# Editing a nanobody against a putative nickel-responsive regulator

The target was a putative nickel-responsive regulator from bacteria. Its site was mostly helical, with a mix of hydrophobic and charged side chains.

Target sequence: MLKRFSISLEENLLKDFDSYIAKRQYDNRSEAIRDLIRKSFVRQEWEAGHNVVGVISLVYDHHQPQLQEKITELQHNYHHLINSTTHIHMDHDHCLEVIIVRGKAKKVQELAESLIATRGVKDGNLAMNSTGDHLH

Starting nanobody: QVQLQESGGGLVQAGGSLRLSCAASGRTSSLLLMAWFRQTPGKEREFVAAILRADGETLYADSVKGRLTISRGNAKNTVSLQMNVLKPDDTAVYYCAALLLLRGVPFAYWGQGTQVTVSS

Computed backbone of the complex, before any changes:
């Protein structure tokens, strides 16, 4: 049973996916889905037990003090993964936080998801490389 | 985080049918698609089918087209895999998978898998 609120959520998710497609210049959704499946499911499955080095980036409004506290709390809870952090002032309202991580791929992804999902984070990214694997 | 629970696996005779189900719970607001994979002993996990949450668009591996059908289930964030005219070669562990797209970053999750055995 779909209601107006459910349709609104689906519309936003589809808009985000269409933006993802456009930014990466896929010809169509089927091409994007195949690529996502290959890169996200196949590669991650094979690397789930491996150690990785990763870069997590976040863009957020530094005027929201509870947001900064939440980001700090998450970093504390995963401190064993965190090699270093760099705080960059992008403009008078926004900061870029760059977090260098090392650990099991699954744990790095958990941290990245938690940070990027935090309410008030405006943008984010996760890049990972396996020390024993090569990306293809 | 997202948790996936598969059900519906079991033993079936060749030529028979089986319906697998998977339910996603947790952070499902960013759930882009759900998918099925399968793995036979000694082989890599292979893609079977995927379905977009928002509009139900599907994608199938060539090897299963026409016999296996992915669809959205009755409950929210549930998918099914209808498996018809089963062959011994379809024997595998079937895994549910989910992909979240969170601010343009994909995050993948796996279920524990359910065994499907097709006897001759």
């Amino acid at each position: 049973m779909l209601k107006r609120f459910s349709i609104s959520l689906e519309e936003n998710l589809l808009k985000d996916f269409d933006s993802y497609i456009a930014k990466r210049q896929y010809d169509n959704r089927s091409e994007a889905i195949r690529d996502l499946i290959r890169k996200s499911f196949v590669r991650q499955e094979w690397e789930a037990g491996h150690n990785v080095v990763g870069v997590i980036s976040l863009v957020y409004d530094h005027h929201q003090p509870q947001l900064q506290e939440k980001i700090t709390e998450l970093q504390h809870n995963y401190h064993h993964l965190i090699n270093s952090t760099t705080h960059i002032h992008m403009d008078h309202d926004h900061c870029l936080e760059v977090i260098i991580v090392r650990g099991k791929a699954k744990k790095v992804q958990e941290l990245a998801e938690s940070l990027i999902a935090t309410r008030g984070v405006k943008d984010g990214n996760l890049a990972m490389n396996s020390t024993g694997d090569h990306l293809h | 985080q997202v948790q996936l629970q598969e059900s519906g696996g079991g033993l079936v005779q060749a030529g028979g049918s089986l319906r697998l189900s998977c339910a996603a719970s947790g952070r499902t607001s960013s759930l882009l698609l759900m998918a099925w994979f399968r793995q036979t002993p000694g082989k890599e996990r292979e893609f079977v089918a995927a379905i977009l949450r928002a509009d139900g668009e599907t994608l199938y591996a060539d090897s299963v087209k026409g016999r296996l059908t992915i669809s959205r289930g009755n409950a929210k964030n549930t998918v099914s895999l209808q498996m018809n005219v089963l062959k011994p070669d379809d024997t595998a562990v079937y895994y549910c998978a989910a992909l979240l797209l969170l601010r343009g970053v994909p995050f993948a999750y796996w279920g524990q898998g359910t065994q499907v055995t097709v006897s001759s």

All structures and binding effects described here came from prediction, not from laboratory measurement. Numbering is sequential along each chain rather than by an antibody scheme. Edited residues always belong to the binder, and each variant was built on the best design so far, the baseline.

## L99Q/V105I

In CDR3, Leu99 rested against target Leu36 and Phe41, and Val105 against target Ile116 and Asn125. With L99Q/V105I, predicted binding deteriorated sharply versus the baseline. No reliable pose emerged. A polar glutamine may have suited the hydrophobic patch poorly, though its effect was not isolated.

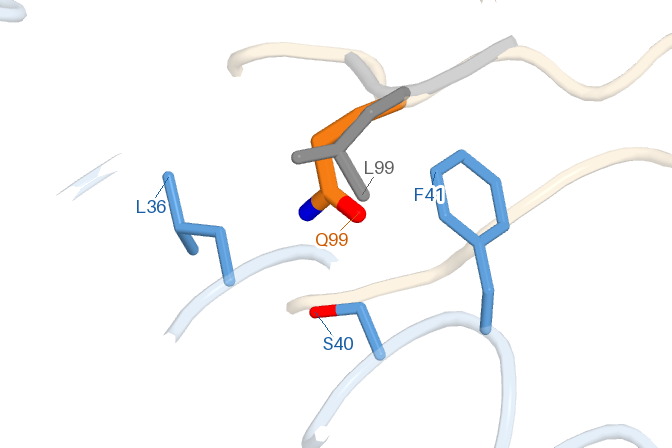
L99Q overlaid on the baseline pose near target Leu36, Ser40 and Phe41, with the old side chain gray, the new one orange and target residues blue. These views use one predicted model apiece and draw its polar contacts as dashes; the text goes by what most predictions agree on, which may be fewer bonds.

## L52F/L101S/Y109Q

Leu52 in CDR2 touched target Phe17 and Ile33. In CDR3, Leu101 touched target Phe17 and Tyr20, and Tyr109 hydrogen-bonded to target Glu113. Binding was evaluated for L52F/L101S/Y109Q, which hurt it badly in the prediction. The binder could not be placed with confidence, perhaps because two leucines around target Phe17 changed at once.

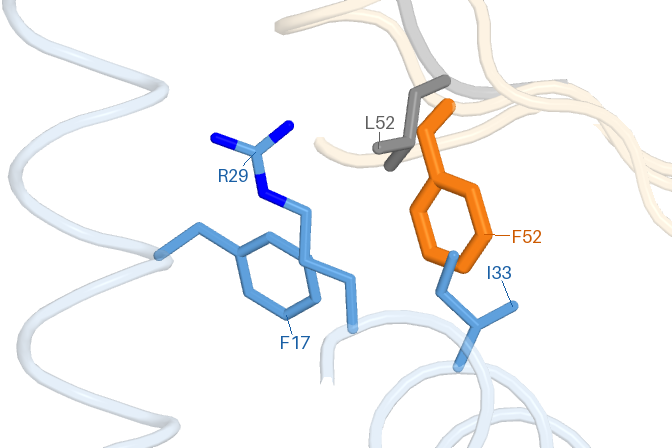
L52F overlaid on the baseline pose beside target Phe17, Arg29 and Ile33.

## S29K/F107N

Ser29 in CDR1 grazed target Leu13, while Phe107 in CDR3 lay across target Gln109, Ala112 and Glu113. When S29K/F107N was modeled, the complex was strongly destabilized. Its geometry was uncertain, but a small polar amide probably could not cover that helix as the ring had.

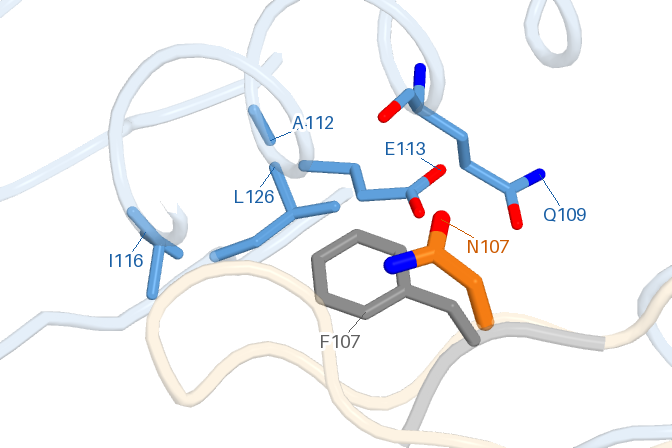
F107N overlaid on the baseline pose near target Gln109, Ala112 and Glu113.

## R103K/A108F

R103K/A108F changed two CDR3 residues. Arg103 hydrogen-bonded to the backbone of target Ile116 and Val121, and Ala108 touched target Ser40 and Phe41. The pair was predicted to help binding and became the baseline.

Lys103 kept those hydrogen bonds and added one to the backbone of target Thr118. Phe108 extended the packing to target Leu36 and Gln44, and its backbone bonded to target Gln109. Binder Val105 lost contact with target Asn125. The gain could reflect an amine fitting among backbone carbonyls, a ring filling space that alanine left open, or both.

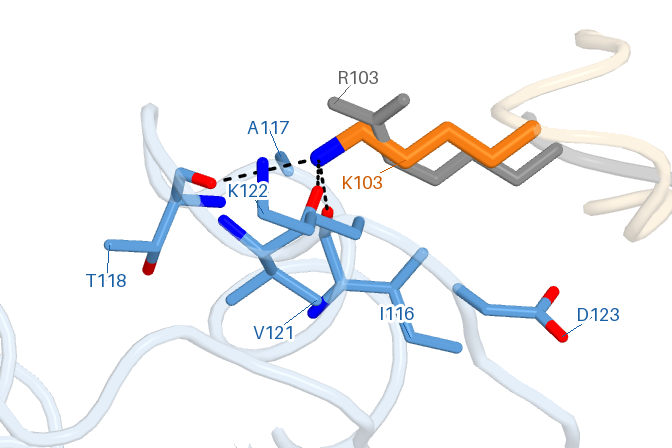
R103K beside target Ile116, Thr118 and Val121.

## D55N/L102T

Asp55 in CDR2 formed a salt bridge with target Arg29, and Leu102 in CDR3 leaned on target Ile116 and Ala117. With D55N/L102T, the modeled association seemed to deteriorate greatly. There was no dependable pose. Removing the charge and shrinking a hydrophobic side chain were both plausible costs.

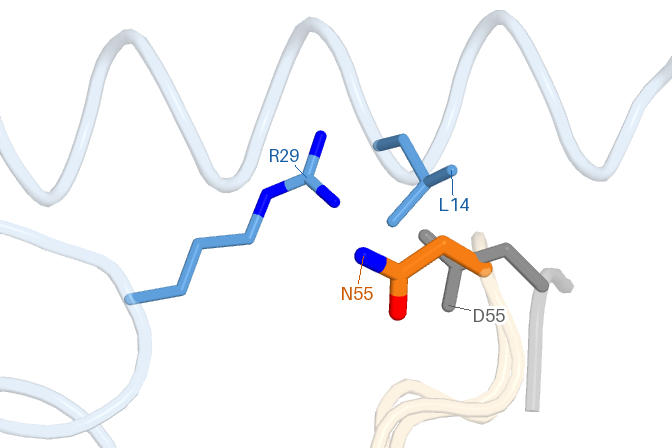
D55N overlaid on the baseline pose near target Leu14 and Arg29.

## L52F/P106E/F108S

Leu52 touched target Phe17 and Ile33, Pro106 in CDR3 sat on target Leu36, and Phe108 spanned target Leu36, Ser40, Phe41 and Gln44. For L52F/P106E/F108S, predicted binding fell far below the baseline.

The pose shifted, leaving Phe52 and Glu106 with only glancing contacts. Ser108 touched target Phe41 and hydrogen-bonded to target Gln44, while framework Phe37 lost target Ile37. The new polar bonds apparently could not replace the lost packing.

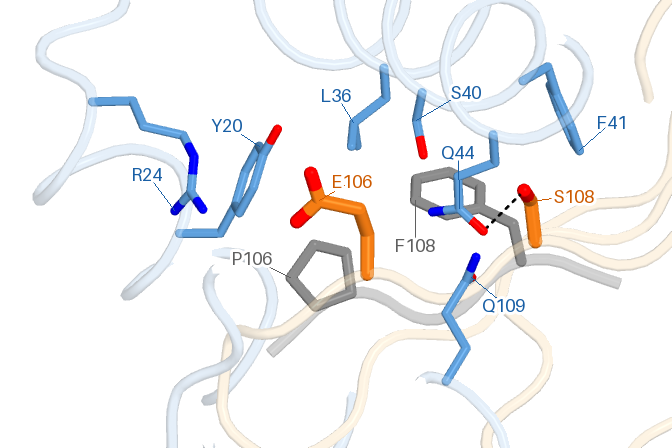
F108S and P106E near target Leu36, Ser40, Phe41 and Gln44.

## V105A/F107Q

Val105 touched target Ile116, and Phe107 covered target Gln109, Ala112 and Glu113. On evaluation, V105A/F107Q hurt computed binding severely. The model settled on no trustworthy arrangement. Both edits removed nonpolar surface, and this second amide at position 107 again suggested, without isolating it, a need for the ring.

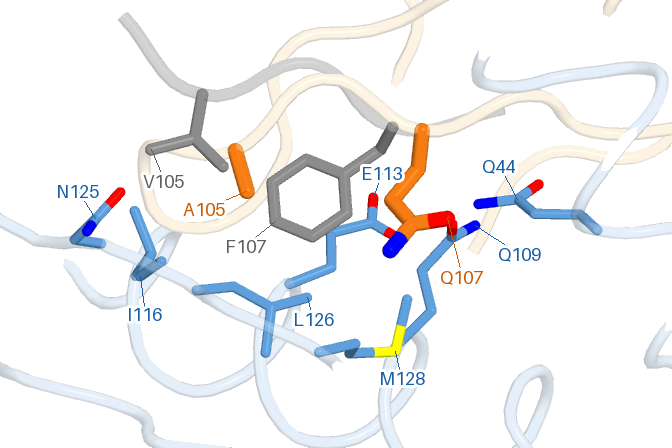
F107Q and V105A overlaid on the baseline pose near target Gln109, Glu113 and Ile116.

## L52Q/A97I/Y109K

Leu52 lay against target Phe17 and Ile33, Ala97 in CDR3 touched target Phe41, and Tyr109 bonded to target Glu113. When L52Q/A97I/Y109K was modeled, the complex was greatly destabilized.

Gln52 retained only target Ile33, and Ile97 had no lasting contact. Lys109 formed a salt bridge with target Glu113, but binder Gln1 lost target Glu110 and Glu113, and binder Glu57 lost its bridge to target Arg29. These scattered losses likely outweighed the new charge pair.

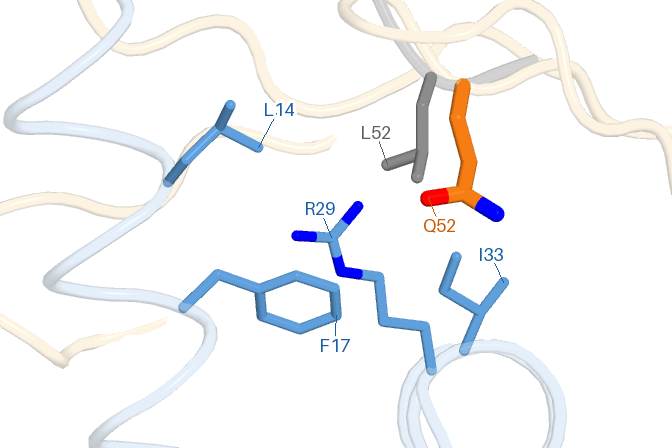
L52Q beside target Leu14, Phe17, Arg29 and Ile33.

## L102F/F108I

Next came L102F/F108I. Leu102 had rested on target Ile116 and Ala117, and Phe108 on target Leu36, Ser40, Phe41 and Gln44. The pair was predicted to hurt binding substantially.

Phe102 met target Glu113 and Ala117 but no longer Ile116. Ile108 reached only target Ser40, and binder Leu101 lost target Tyr20. A shorter, branched side chain at 108 probably could not span the surface that the ring had covered.

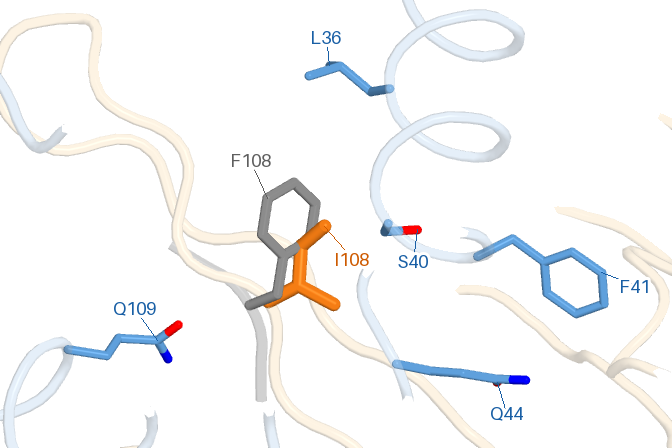
F108I near target Leu36, Ser40, Phe41 and Gln44.

## F107E/F108L/Y109R

Phe107 and Tyr109 both engaged target Glu113, while Phe108 between them lay along the helix bearing target Ser40. With F107E/F108L/Y109R, the predicted association seemed to weaken drastically. The binder's placement was unresolved. Three consecutive rings had gone, and a glutamate near target Glu113 may have added repulsion.

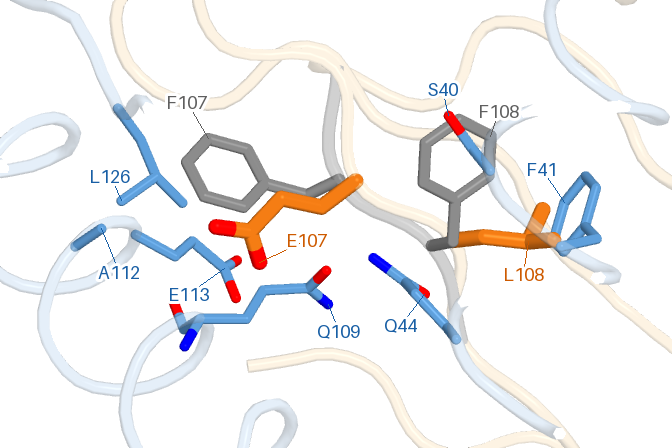
F108L and F107E overlaid on the baseline pose near target Ser40, Phe41, Gln109 and Glu113.

## E57F/A97L/F108Y

Glu57 in CDR2 formed a salt bridge with target Arg29. Ala97 touched target Phe41, and Phe108 covered target Leu36, Ser40, Phe41 and Gln44. For E57F/A97L/F108Y, predicted binding improved, and this variant became the baseline.

Phe57 lay against target Arg29 and Ile33, whereas Leu97 only brushed target Ser40. Tyr108 hydrogen-bonded to the backbone of target Leu36, contacted target Leu36, Lys39, Ser40 and Arg43, and kept the backbone bond to target Gln109. Aromatic packing at 57 may have repaid the lost salt bridge, and the hydroxyl at 108 may have anchored its ring. No single edit could be credited.

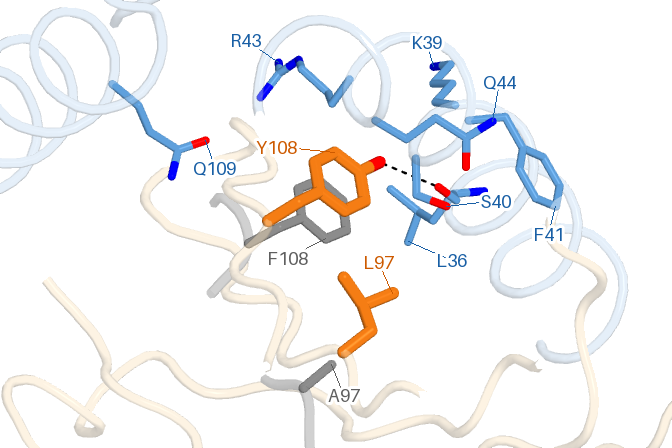
F108Y and A97L near target Leu36, Lys39, Ser40, Phe41 and Arg43.

## L52N/Y108P

Leu52 now touched target Phe17, Arg29 and Ile33, and Tyr108 made hydrogen bonds to target Leu36 and Gln109 alongside its packing. Binding was evaluated for L52N/Y108P, which damaged it heavily in the model. No credible pose resulted. Proline has neither an aromatic ring nor a backbone NH, and asparagine is polar, so both patches probably suffered.

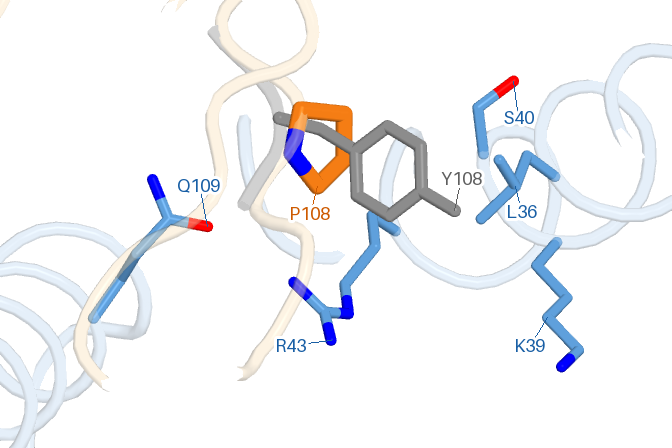
Y108P overlaid on the baseline pose near target Leu36, Lys39, Ser40, Arg43 and Gln109.

## L31I/D55P/F57V

Leu31 in CDR1 skimmed target Leu13. Asp55 touched target Leu14 and paired with target Arg29, while Phe57 covered target Arg29 and Ile33. When L31I/D55P/F57V was modeled, the complex became much less stable.

Ile31 remained peripheral, Pro55 held no persistent contact, and Val57 only grazed target Ser30 and Ile33. Binder Arg27 gained a salt bridge to target Glu113, but binder Leu59 lost target Ile33 and binder Leu102 lost target Ile116. Giving up both the charge and the ring beside target Arg29 was a likely cause.

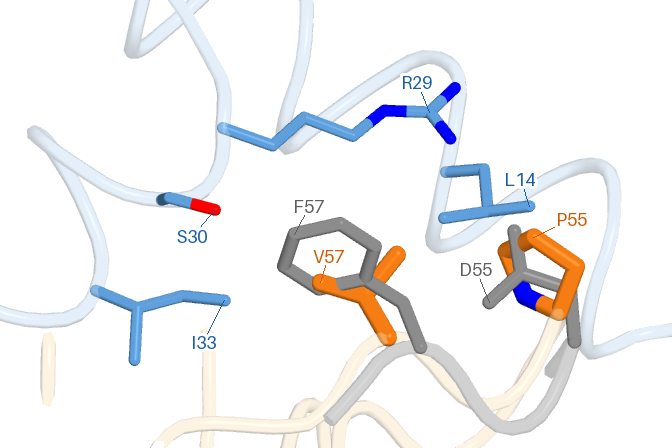
F57V and D55P near target Leu14, Arg29, Ser30 and Ile33.

## L99R/G104K/Y109L

L99R/G104K/Y109L altered CDR3. Leu99 had touched target Leu36, the Gly104 backbone had bonded to target Arg24, and Tyr109 had bonded to target Glu113. The set was predicted to hurt binding greatly. Without a reliable pose the reason stayed speculative, but positive charges could be costly against a leucine or beside an arginine.

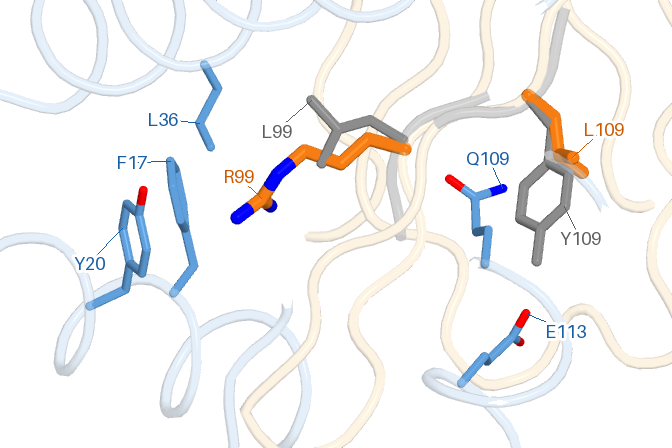
L99R and Y109L overlaid on the baseline pose near target Phe17, Tyr20, Leu36 and Glu113.

## A50N/F57I/L59R

In CDR2, Ala50 lightly touched target Ile33 and Ile37, Phe57 met target Arg29 and Ile33, and Leu59 lay on target Ile33 and Arg34. With A50N/F57I/L59R, the computed association seemed to deteriorate.

Asn50 stayed marginal, Ile57 made no consistent contact, and Arg59 kept only target Arg34. Binder Leu33 gained target Ile37, while binder Leu52 lost target Phe17. Thinner hydrophobic cover over target Ile33 may explain the decline.

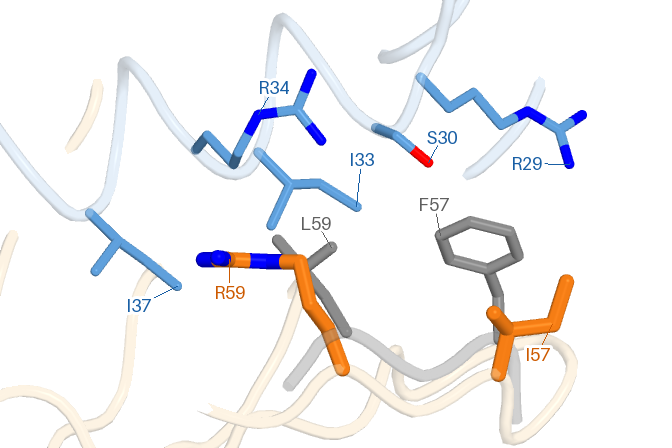
L59R and F57I near target Arg29, Ile33, Arg34 and Ile37.

## F57W/K103L

Phe57 rested on target Arg29 and Ile33, and Lys103 bonded to the backbone of target Ile116, Thr118 and Val121. For F57W/K103L, predicted binding deteriorated versus the baseline.

The binder moved, placing Trp57 against target Ser57 and Asn125 and leaving Leu103 without a stable partner. Leucine's side chain cannot donate hydrogen bonds, which may have released CDR3, although the bulkier tryptophan could also have driven the shift.

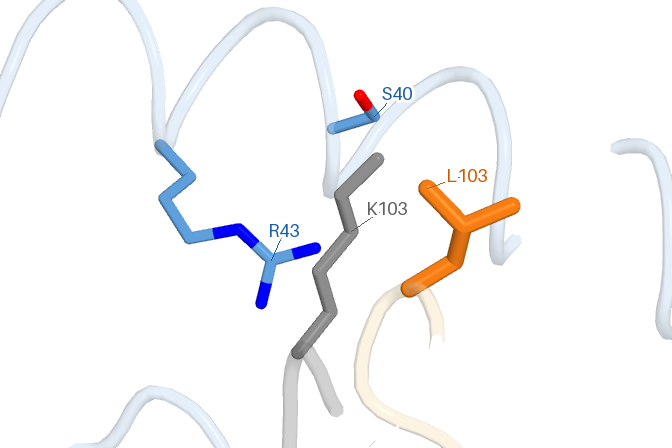
K103L, with the baseline binder overlaid on the new pose, near target Ser40 and Arg43.

## The final design

The best design came from E57F/A97L/F108Y and differed from the start by E57F/A97L/R103K/A108Y. It was predicted to bind better than the starting nanobody, with moderate confidence in the modeled interface.

Final nanobody: QVQLQESGGGLVQAGGSLRLSCAASGRTSSLLLMAWFRQTPGKEREFVAAILRADGFTLYADSVKGRLTISRGNAKNTVSLQMNVLKPDDTAVYYCLALLLLKGVPFYYWGQGTQVTVSS

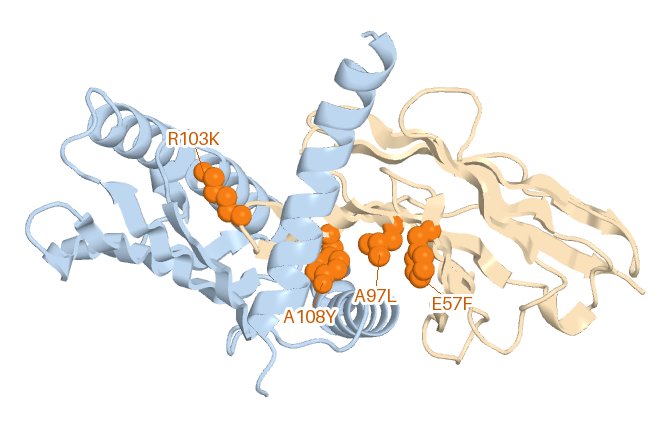
The whole final complex, with the target pale blue, the binder pale orange and side chains that differ from the start as orange spheres.

## What this target wants from a binder

Because edits always came in groups, preferences at single positions remained inferences. In CDR3, the predictions favored an aromatic run: Phe107 and Tyr109 against the helix bearing target Glu113, and Tyr108 or Phe108 along target Leu36 and Ser40. They also favored aliphatic residues at 99, 101, 102 and 105 over target Leu36, Phe17, Tyr20 and Ile116, and a long hydrogen-bond donor such as Lys103 reaching the backbone around target Thr118.

In CDR2, the predictions favored Leu52, Phe57 and Leu59 around target Ile33, with acidic Asp55 paired to target Arg29. Framework Phe37 and Phe47, never edited, covered target Ile37.

The predictions argued against polar or charged replacements for these hydrophobic contacts, smaller side chains in place of the rings, proline at 55 or 108, and loss of the charge at 55 or 103. Extra bulk was no general remedy, since variants with Phe52, Phe102 or Trp57 were all predicted to bind less well.